# Editing an antibody Fv against a fungal TUDOR domain protein

The target, a hypervirulence associated protein TUDOR domain-containing protein from leotiomyceta (possibly one domain of it): MSEIIKDKDGQPIQEGDDVFTPIRGGKHQGEVEKIVTTQEEAKAENVKNPPKVLFTDQHGHGVSHNPETLRHVDK

The starting Fv: VH: QVQLVQSGAEVKKPGASVKVSCKAFGYTFTRTSIHWVRQAPGQGLEWVGWILLRRGKTNYAQKFQGRVTMTRDTSISTAYMELSRLRSDDTAVYYCARDYWAGVEGDYKYYWGQGTMVTVSS VL: DIQMTQSPSSVSASVGDRVTIACRASQSISNYLNWYQQRPGKAPQLLIYAATNLESGVPSRFSGSGSGTDFTLTINSLQPEDFATYYCQQSKEPPETFGGGTKLEIK

Predicted complex (target, then binder):
């Protein structure tokens, strides 16, 4: 069974979506590169505790966030 | 087992250009970014810029703006840094480096290539 | 740009000594600070990330402290393999700048 991964507002998250989350002193914002939902995927990406949403932030750093901490960027 | 393998040493004359390659192994190449950092002999480390591998978007240190071009070829998992109008003070080891995925704690980490020596001499 | 000032630029020490290396940022970088070790002819290797966390496989004699603008790398009971150059790096915002390095030499 596939599982739909949703942001904090209940919106489905897909690769290519623009997302952000607040952090201390600002935010991490970027385009979704991968949504990790299984332990096999988590191992392959060297992340823990799926589900995770992976993107590169505005500073060129790869980041991993829980889906429920993210919001879509308004167009 | 992420690995970055760079092209070999280069000797160039002032005014020439150099293009250094960085081939990635052990992960999906279009993930994250590649950063380029250089080190002149006996000197510290200097950040040159980064390229987002998914889209090819770049960010260059102001010092190099107008002289550096970063590209990638996703079909061969290779990133490139080209530096033009070389001067003797561009003599350095040039490194490529790739991020790990970091959480909210600011735990950004890099895998480094072995370095490429570029020597600029008359 | 955020400038990183590292001190001392070099230090001579003996096996078994305790060494402290300082790094100061020109503005607050919270805990977005890494420490690297670089042996001659080798790429830098990560020791400490997020100011205080040891990278996997790094001996516990290394420790990092600080936040904001003032940071310290401490090496307790120096070993022969610790004689290298050490760099701090801020990772809060581009350009990601490095300290000038501290060369740790055997005496």
């Amino acid at each position: 069974m596939s599982e739909i991964i949703k942001d904090k507002d209940g919106q489905p998250i897909q690769e290519g979506d623009d997302v952000f989350t607040p952090i201390r002193g600002g935010k991490h914002q970027g385009e979704v590169e991968k949504i990790v939902t299984t332990q096999e995927e988590a191992k392959a990406e060297n992340v823990k505790n799926p589900p995770k949403v992976l993107f590169t932030d505005q500073h060129g750093h790869g980041v991993s966030h829980n889906p429920e901490t993210l919001r879509h960027v308004d167009k | 087992q992420v690995q970055l393998v760079q092209s070999g040493a280069e000797v160039k004359k002032p005014g020439a250009s150099v293009k250094v390659s960085c081939k990635a192994f052990g992960y999906t190449f279009t993930r994250t970014s590649i950063h380029w950092v250089r080190q002149a002999p006996g000197q510290g480390l200097e950040w040159v810029g980064w390229i987002l591998l998914r889209r090819g978007k770049t960010n260059y240190a102001q010092k190099f703006q107008g002289r550096v071009t970063m590209t990638r070829d996703t079909s061969i998992s290779t990133a490139y840094m080209e530096l033009s109008r070389l001067r003797s003070d561009d003599t350095a080891v040039y490194y490529c480096a790739r991020d790990y995925w970091a959480g909210v704690e600011g735990d950004y980490k890099y895998y480094w290539g072995q370095g490429t020596m570029v020597t600029v001499s008359s | 740009d955020i400038q990183m000032t590292q001190s001392p630029s070099s230090v001579s020490a003996s096996v078994g000594d305790r060494v402290t290396i300082a790094c100061r940022a020109s503005q607050s970088i919270s805990n977005y600070l890494n420490w690297y070790q670089q042996r001659p002819g080798k790429a830098p290797q990560l020791l400490i990330y997020a100011a205080t966390n040891l990278e996997s496989g790094v001996p516990s004699r290394f420790s990092g402290s600080g936040s904001g603008t003032d940071f310290t790398l401490t090496i307790n009971s120096l070993q022969p393999e610790d004689f290298a150059t050490y760099y701090c790096q801020q990772s809060k915002e581009p350009p990601e700048t490095f300290g000038g390095g501290t060369k740790l030499e055997i005496k």

The site centres on target residues Leu54 to His65, flanked by Arg24, His28, Glu31, Glu33, Lys34 and Glu45. Binder residues are marked HC (heavy chain) or LC (light chain), and unmarked ones are the target's. Numbering is sequential along each chain.

Nothing here is measured: structures and binding effects alike are computed. Each variant is built on and compared with the reference, the best design so far, and its edits are dropped unless stated otherwise.

## HC lysine in place of Leu52, threonine in place of Tyr100, leucine in place of Ala102

HC Leu52 rests against Thr56, HC Tyr100 grazes Asn46 and Gly62, and HC Ala102 pairs backbones with Gly62 and Ser64. Do these edits weaken binding?

Yes, it is predicted to be far weaker. No reliable pose emerges, so contacts cannot identify the cause.

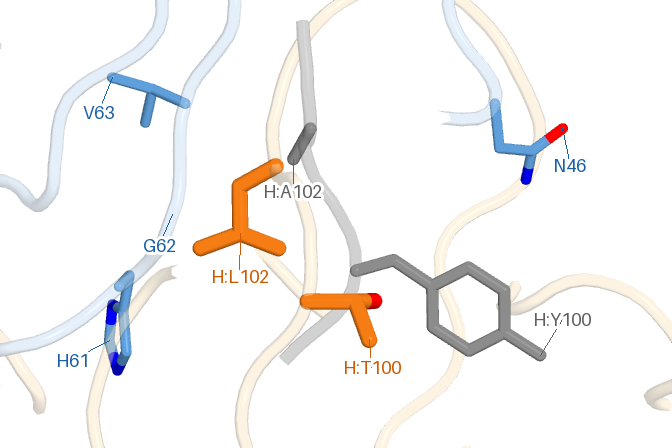
HC leucine in place of Ala102 and threonine in place of Tyr100 near target Asn46 and Gly62, with old side chains gray, new ones orange and target residues blue. The close-ups each come from a single predicted structure, whose polar contacts are dashed; the text counts only contacts that most of the models share.

## HC histidine in place of Arg55; LC histidine in place of Lys92

HC Arg55 forms a salt bridge with Glu31, while LC Lys92 brushes His59. What do these edits do to binding?

They severely impair predicted binding, leaving the pose uncertain. Histidine, shorter and mostly neutral, probably cannot sustain the bridge.

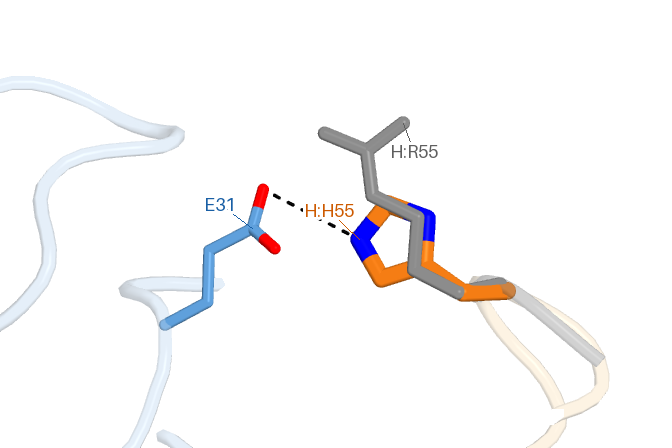
HC histidine in place of Arg55, beside target Glu31.

## HC phenylalanine in place of Trp101, aspartate in place of Glu105

HC Trp101 lies against a patch including Val47, Leu54 and Val63 and hydrogen-bonds to Glu45. HC Glu105 has no lasting contact. True or false: this variant binds more weakly?

True, much more weakly in the prediction, with no dependable pose. Phenylalanine's smaller ring may underfill the patch, and it lacks a hydrogen-bond donor.

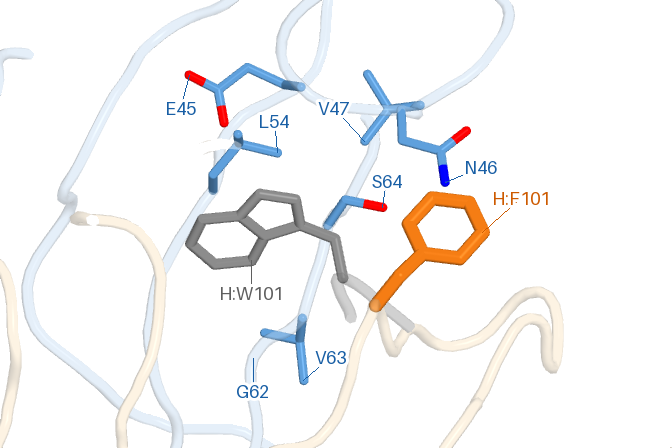
HC phenylalanine in place of Trp101, among target Glu45, Val47, Leu54 and Val63.

## HC glycine in place of Thr32, leucine in place of Tyr108; LC lysine in place of Tyr32

HC Thr32 touches Gly62 and bonds through its backbone to Glu33. HC Tyr108 hydrogen-bonds to His28 and touches His61, while LC Tyr32 skims Ile23 and Arg24. Is this variant a weaker binder?

Yes, it is predicted to be weaker. HC Gly32 keeps the backbone bond and HC Leu108 still meets His61, but LC Lys32 loses contact. The missing His28 bond may contribute.

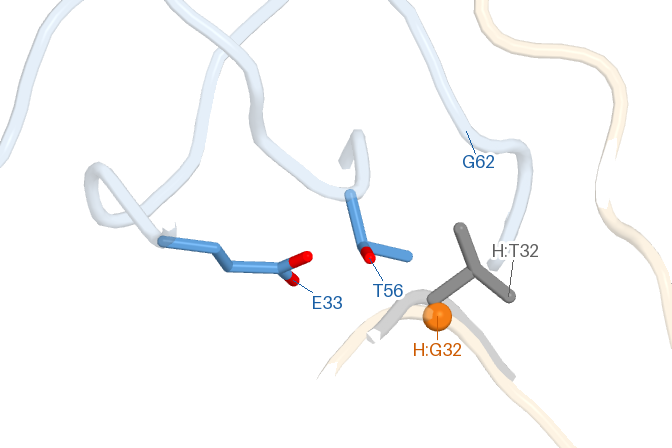
HC glycine in place of Thr32, near target Glu33, Thr56 and Gly62.

## HC lysine in place of Arg31, alanine in place of Tyr108; LC glutamine in place of Glu93

HC Arg31 bridges to Glu45 beside the like-charged Lys34. HC Tyr108 meets His28 and His61, and LC Glu93 grazes His59. How does binding respond?

Modelled binding falls sharply, and no clear pose remains. Alanine is probably too short to reach the histidines, though its effect is not isolated.

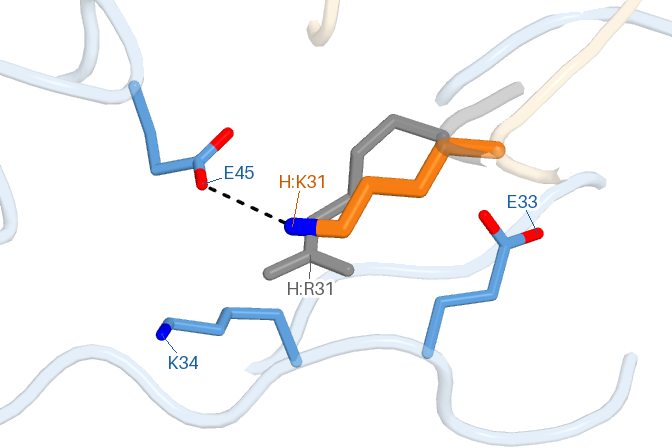
HC lysine in place of Arg31, near target Glu33, Lys34 and Glu45.

## HC aspartate in place of Glu105; LC arginine in place of Ser91, serine in place of Pro94

HC Glu105 has no stable partner, LC Ser91 brushes His61, and LC Pro94 leans on His59. True or false: these edits weaken binding?

False, predicted binding is far stronger, and all three enter the reference. The LC Arg91 backbone bonds to His61, LC Ser94 hydrogen-bonds with His59, and HC Asp105 stays free. Replacing proline frees a backbone NH and adds a hydroxyl, which plausibly suits this polar loop, but no edit earns sole credit.

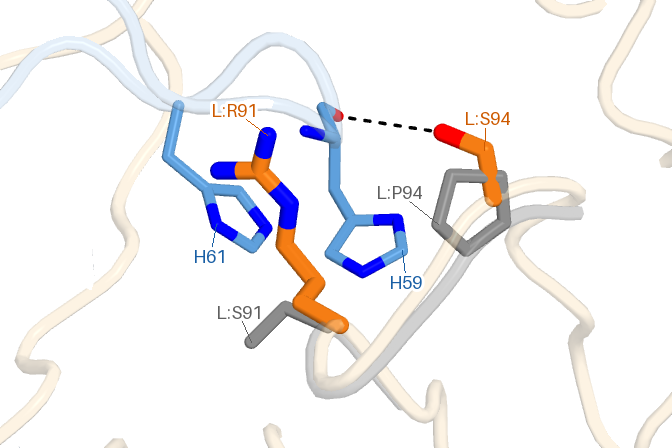
LC serine in place of Pro94 and arginine in place of Ser91, beside target His59 and His61.

## HC tyrosine in place of Arg31, glutamate in place of Ser33, isoleucine in place of Arg54

HC Arg31 and HC Arg54 bridge to Glu45 and Glu31 respectively, and HC Ser33 bonds to the Gly60 backbone. Does binding weaken?

Yes, greatly, in a prediction that yields no trustworthy pose. Removing two positive charges and adding a negative one probably suits this acidic surface poorly.

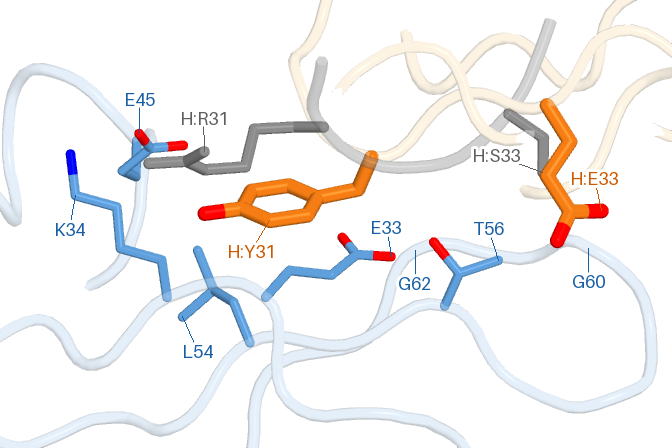
HC tyrosine in place of Arg31 and glutamate in place of Ser33, near target Lys34, Glu45 and Gly60.

## HC tyrosine in place of Arg31, arginine in place of Tyr100; LC serine in place of Arg91

HC Arg31 contacts Lys34 and Glu45, HC Tyr100 skims Gly62, and LC Arg91 bonds to His61. What happens to binding?

Computed binding is impaired. HC Tyr31 lies against Glu33, Lys34 and Glu45, while HC Arg100 only grazes Asn46 and Gly62. Restoring LC Ser91 loses the His61 bond, one possible cause.

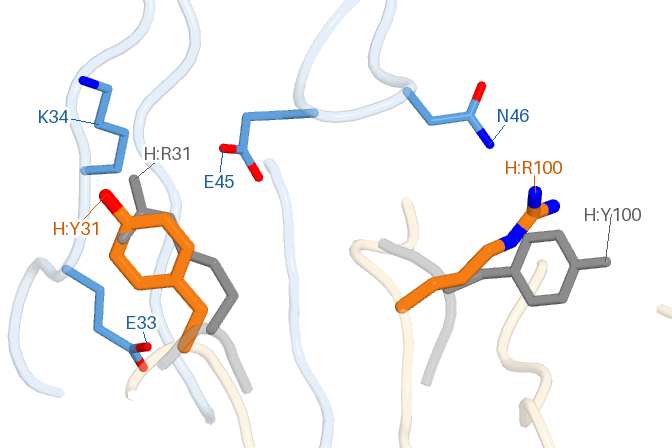
HC tyrosine in place of Arg31 and arginine in place of Tyr100, near target Glu33, Lys34, Glu45 and Asn46.

## HC threonine in place of Tyr100; LC serine in place of Glu93, threonine in place of Pro95

HC Tyr100 brushes Gly62, LC Glu93 rests on His59, and LC Pro95 holds no contact. True or false: this variant binds more weakly?

True, the predicted loss is large. The threonines add no contacts, and LC Ser93 only skims His59 and His61. Losing proline may also loosen the loop that holds these histidines.

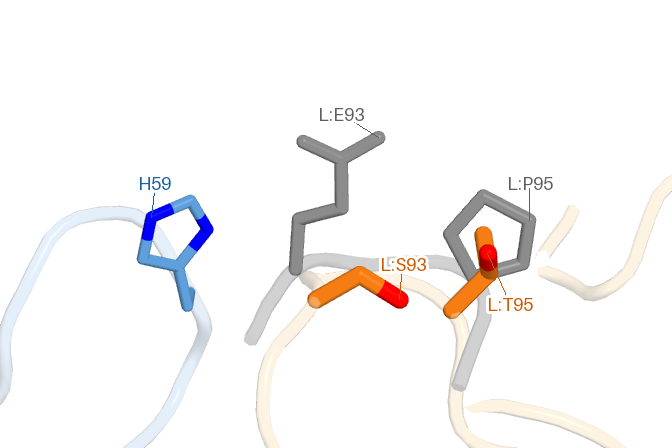
LC serine in place of Glu93 and threonine in place of Pro95, beside target His59.

## HC glutamate in place of Thr32, arginine in place of Trp50, lysine in place of Arg54

HC Thr32 meets Glu33 and Gly62, HC Trp50 covers His59 and Gly60, and HC Arg54 pairs with Glu31. Do these edits make a weaker binder?

Yes, a far weaker one is predicted, without a settled pose. New charges at closely packed positions may be hard to accommodate.

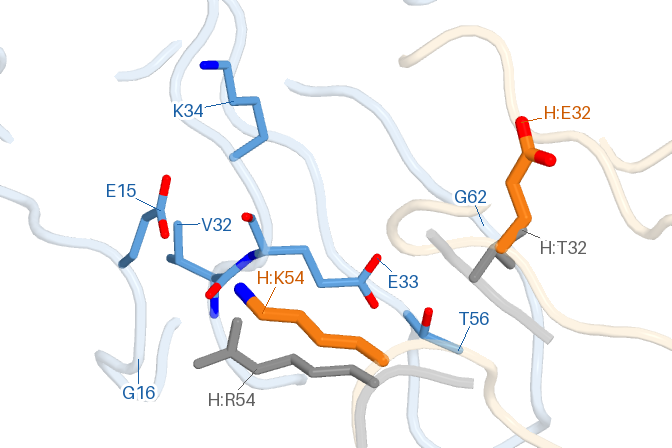
HC lysine in place of Arg54 and glutamate in place of Thr32, laid onto the reference pose near target Glu15, Glu33 and Gly62.

## HC threonine in place of Arg55, leucine in place of Tyr108

HC Arg55 bridges to Glu31, and HC Tyr108 engages His28 and His61. What do these edits do to binding?

They impair predicted binding. HC Thr55 loses contact and HC Leu108 retains only His61, so the lost salt bridge and hydrogen bond are likely causes.

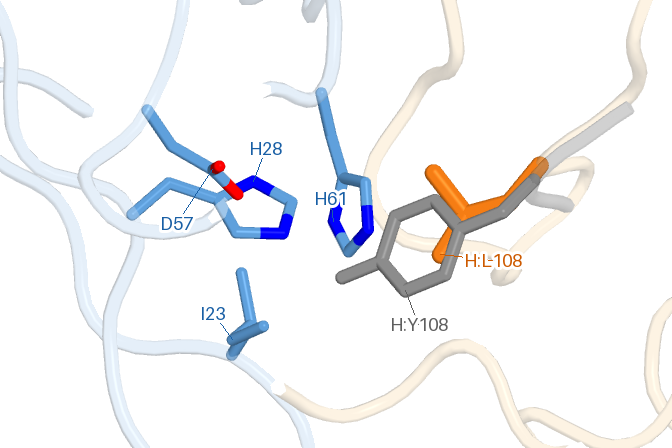
HC leucine in place of Tyr108, near target His28 and His61.

## HC leucine in place of Arg31, glycine in place of Thr32

HC Arg31 pairs with Glu45 next to Lys34, and HC Thr32 contacts Glu33 and Gly62. True or false: binding weakens?

False, it is predicted to strengthen, and both edits join the reference. HC Leu31 nestles against Glu33, Lys34 and Glu45, HC Gly32 keeps the backbone bond, and HC Thr28 gains hydrogen bonds to Glu45. These bonds and relief from Lys34 repulsion may outweigh the lost bridge.

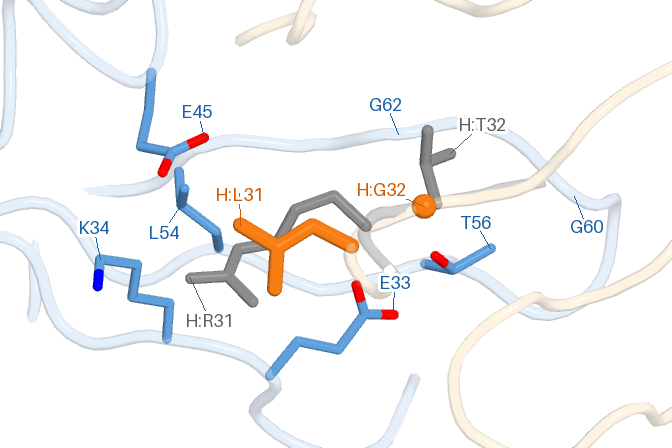
HC leucine in place of Arg31 and glycine in place of Thr32, near target Glu33, Lys34 and Glu45.

## HC glutamate in place of Asp99; LC lysine in place of Tyr32, aspartate in place of Glu96

HC Asp99 bonds to the Gly62 backbone, LC Tyr32 lies along Arg24 and bonds to its backbone, and LC Glu96 grazes His61. Is this variant weaker?

Yes, modelled binding drops steeply. HC Glu99 touches His61 but loses the bond, and both LC positions disengage. Glutamate may be too long here, and Arg24 may repel lysine.

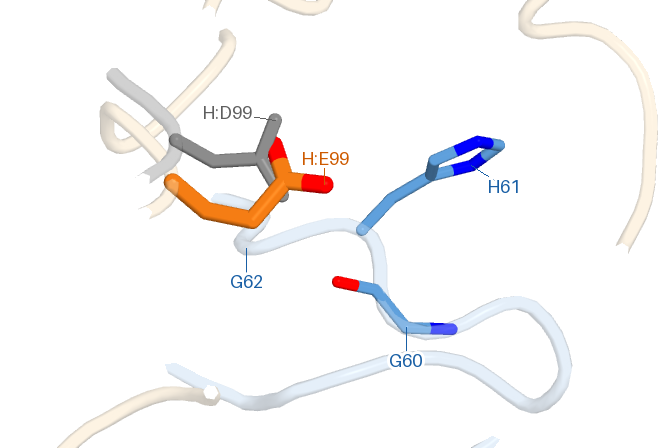
HC glutamate in place of Asp99, beside target Gly60, His61 and Gly62.

## HC serine in place of Ala102; LC aspartate in place of Glu93

HC Ala102 pairs backbones with Gly62 and Ser64, and LC Glu93 leans on His59. How does binding change?

It is predicted to suffer greatly. HC Ser102 preserves the pairing, but LC Asp93 scarcely reaches His59, and the LC Ser94 backbone loses its bond there. A looser hold on His59 may explain part of the loss.

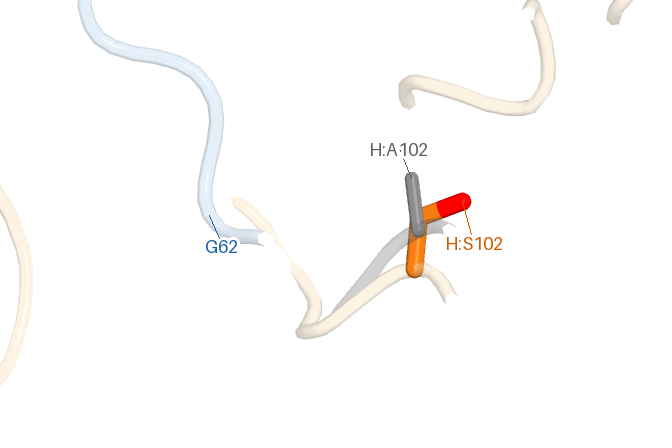
HC serine in place of Ala102, beside target Gly62.

## HC lysine in place of Ala102; LC histidine in place of Tyr32

HC Ala102 bonds to Gly62 and Ser64, while LC Tyr32 holds Arg24. True or false: these edits weaken binding?

True, computed binding is far weaker. HC Lys102 keeps the pairing and touches His61. LC His32 keeps its bond to Arg24 but loses the packing, and the bridge from HC Arg54 to Glu31 disappears. Lysine's bulk may shift the interface.

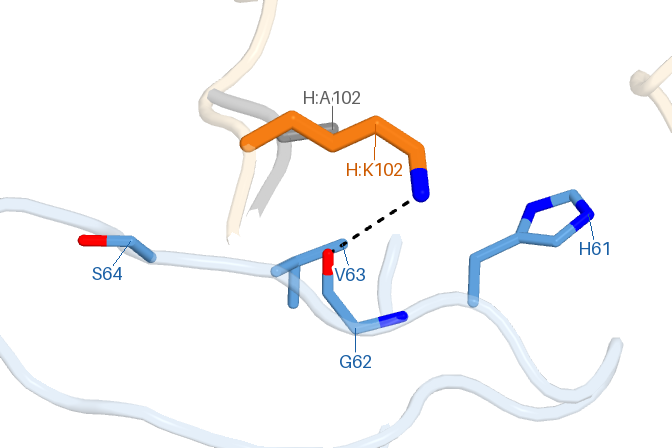
HC lysine in place of Ala102, along target His61 to Ser64.

## The resulting design and what this target wants

The best design overall: VH: QVQLVQSGAEVKKPGASVKVSCKAFGYTFTLGSIHWVRQAPGQGLEWVGWILLRRGKTNYAQKFQGRVTMTRDTSISTAYMELSRLRSDDTAVYYCARDYWAGVDGDYKYYWGQGTMVTVSS VL: DIQMTQSPSSVSASVGDRVTIACRASQSISNYLNWYQQRPGKAPQLLIYAATNLESGVPSRFSGSGSGTDFTLTINSLQPEDFATYYCQQRKESPETFGGGTKLEIK

It carries HC Leu31, HC Gly32, HC Asp105, LC Arg91 and LC Ser94. It is predicted to bind far better than the start, with a confidently modelled interface.

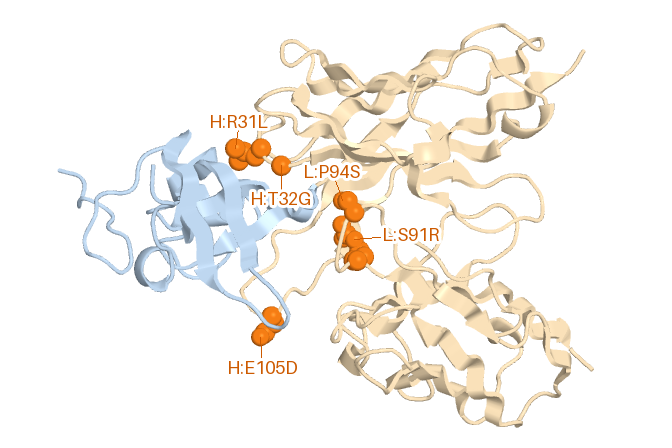
The final complex, with the target pale blue, the binder pale orange and changed side chains as orange spheres.

The predictions favor a large aromatic at HC 101 against Val47, Leu54 and Val63, and a small alanine at HC 102 pairing with the target strand. They favor holding His59 and His61 with HC Trp50, LC Arg91, LC Glu93 and LC Ser94, and the Gly62 backbone with the short HC Asp99. At the edges, they favor arginines at HC 54 and 55 for Glu31, tyrosines at HC 108 and LC 32 for His28 and Arg24, and neutral leucine with glycine at HC 31 and 32.

They disfavor variants that shrink these aromatics, remove the charges facing Glu31 or alter the length of the contacting acids. Because the edits come in groups, each single-position preference remains an inference.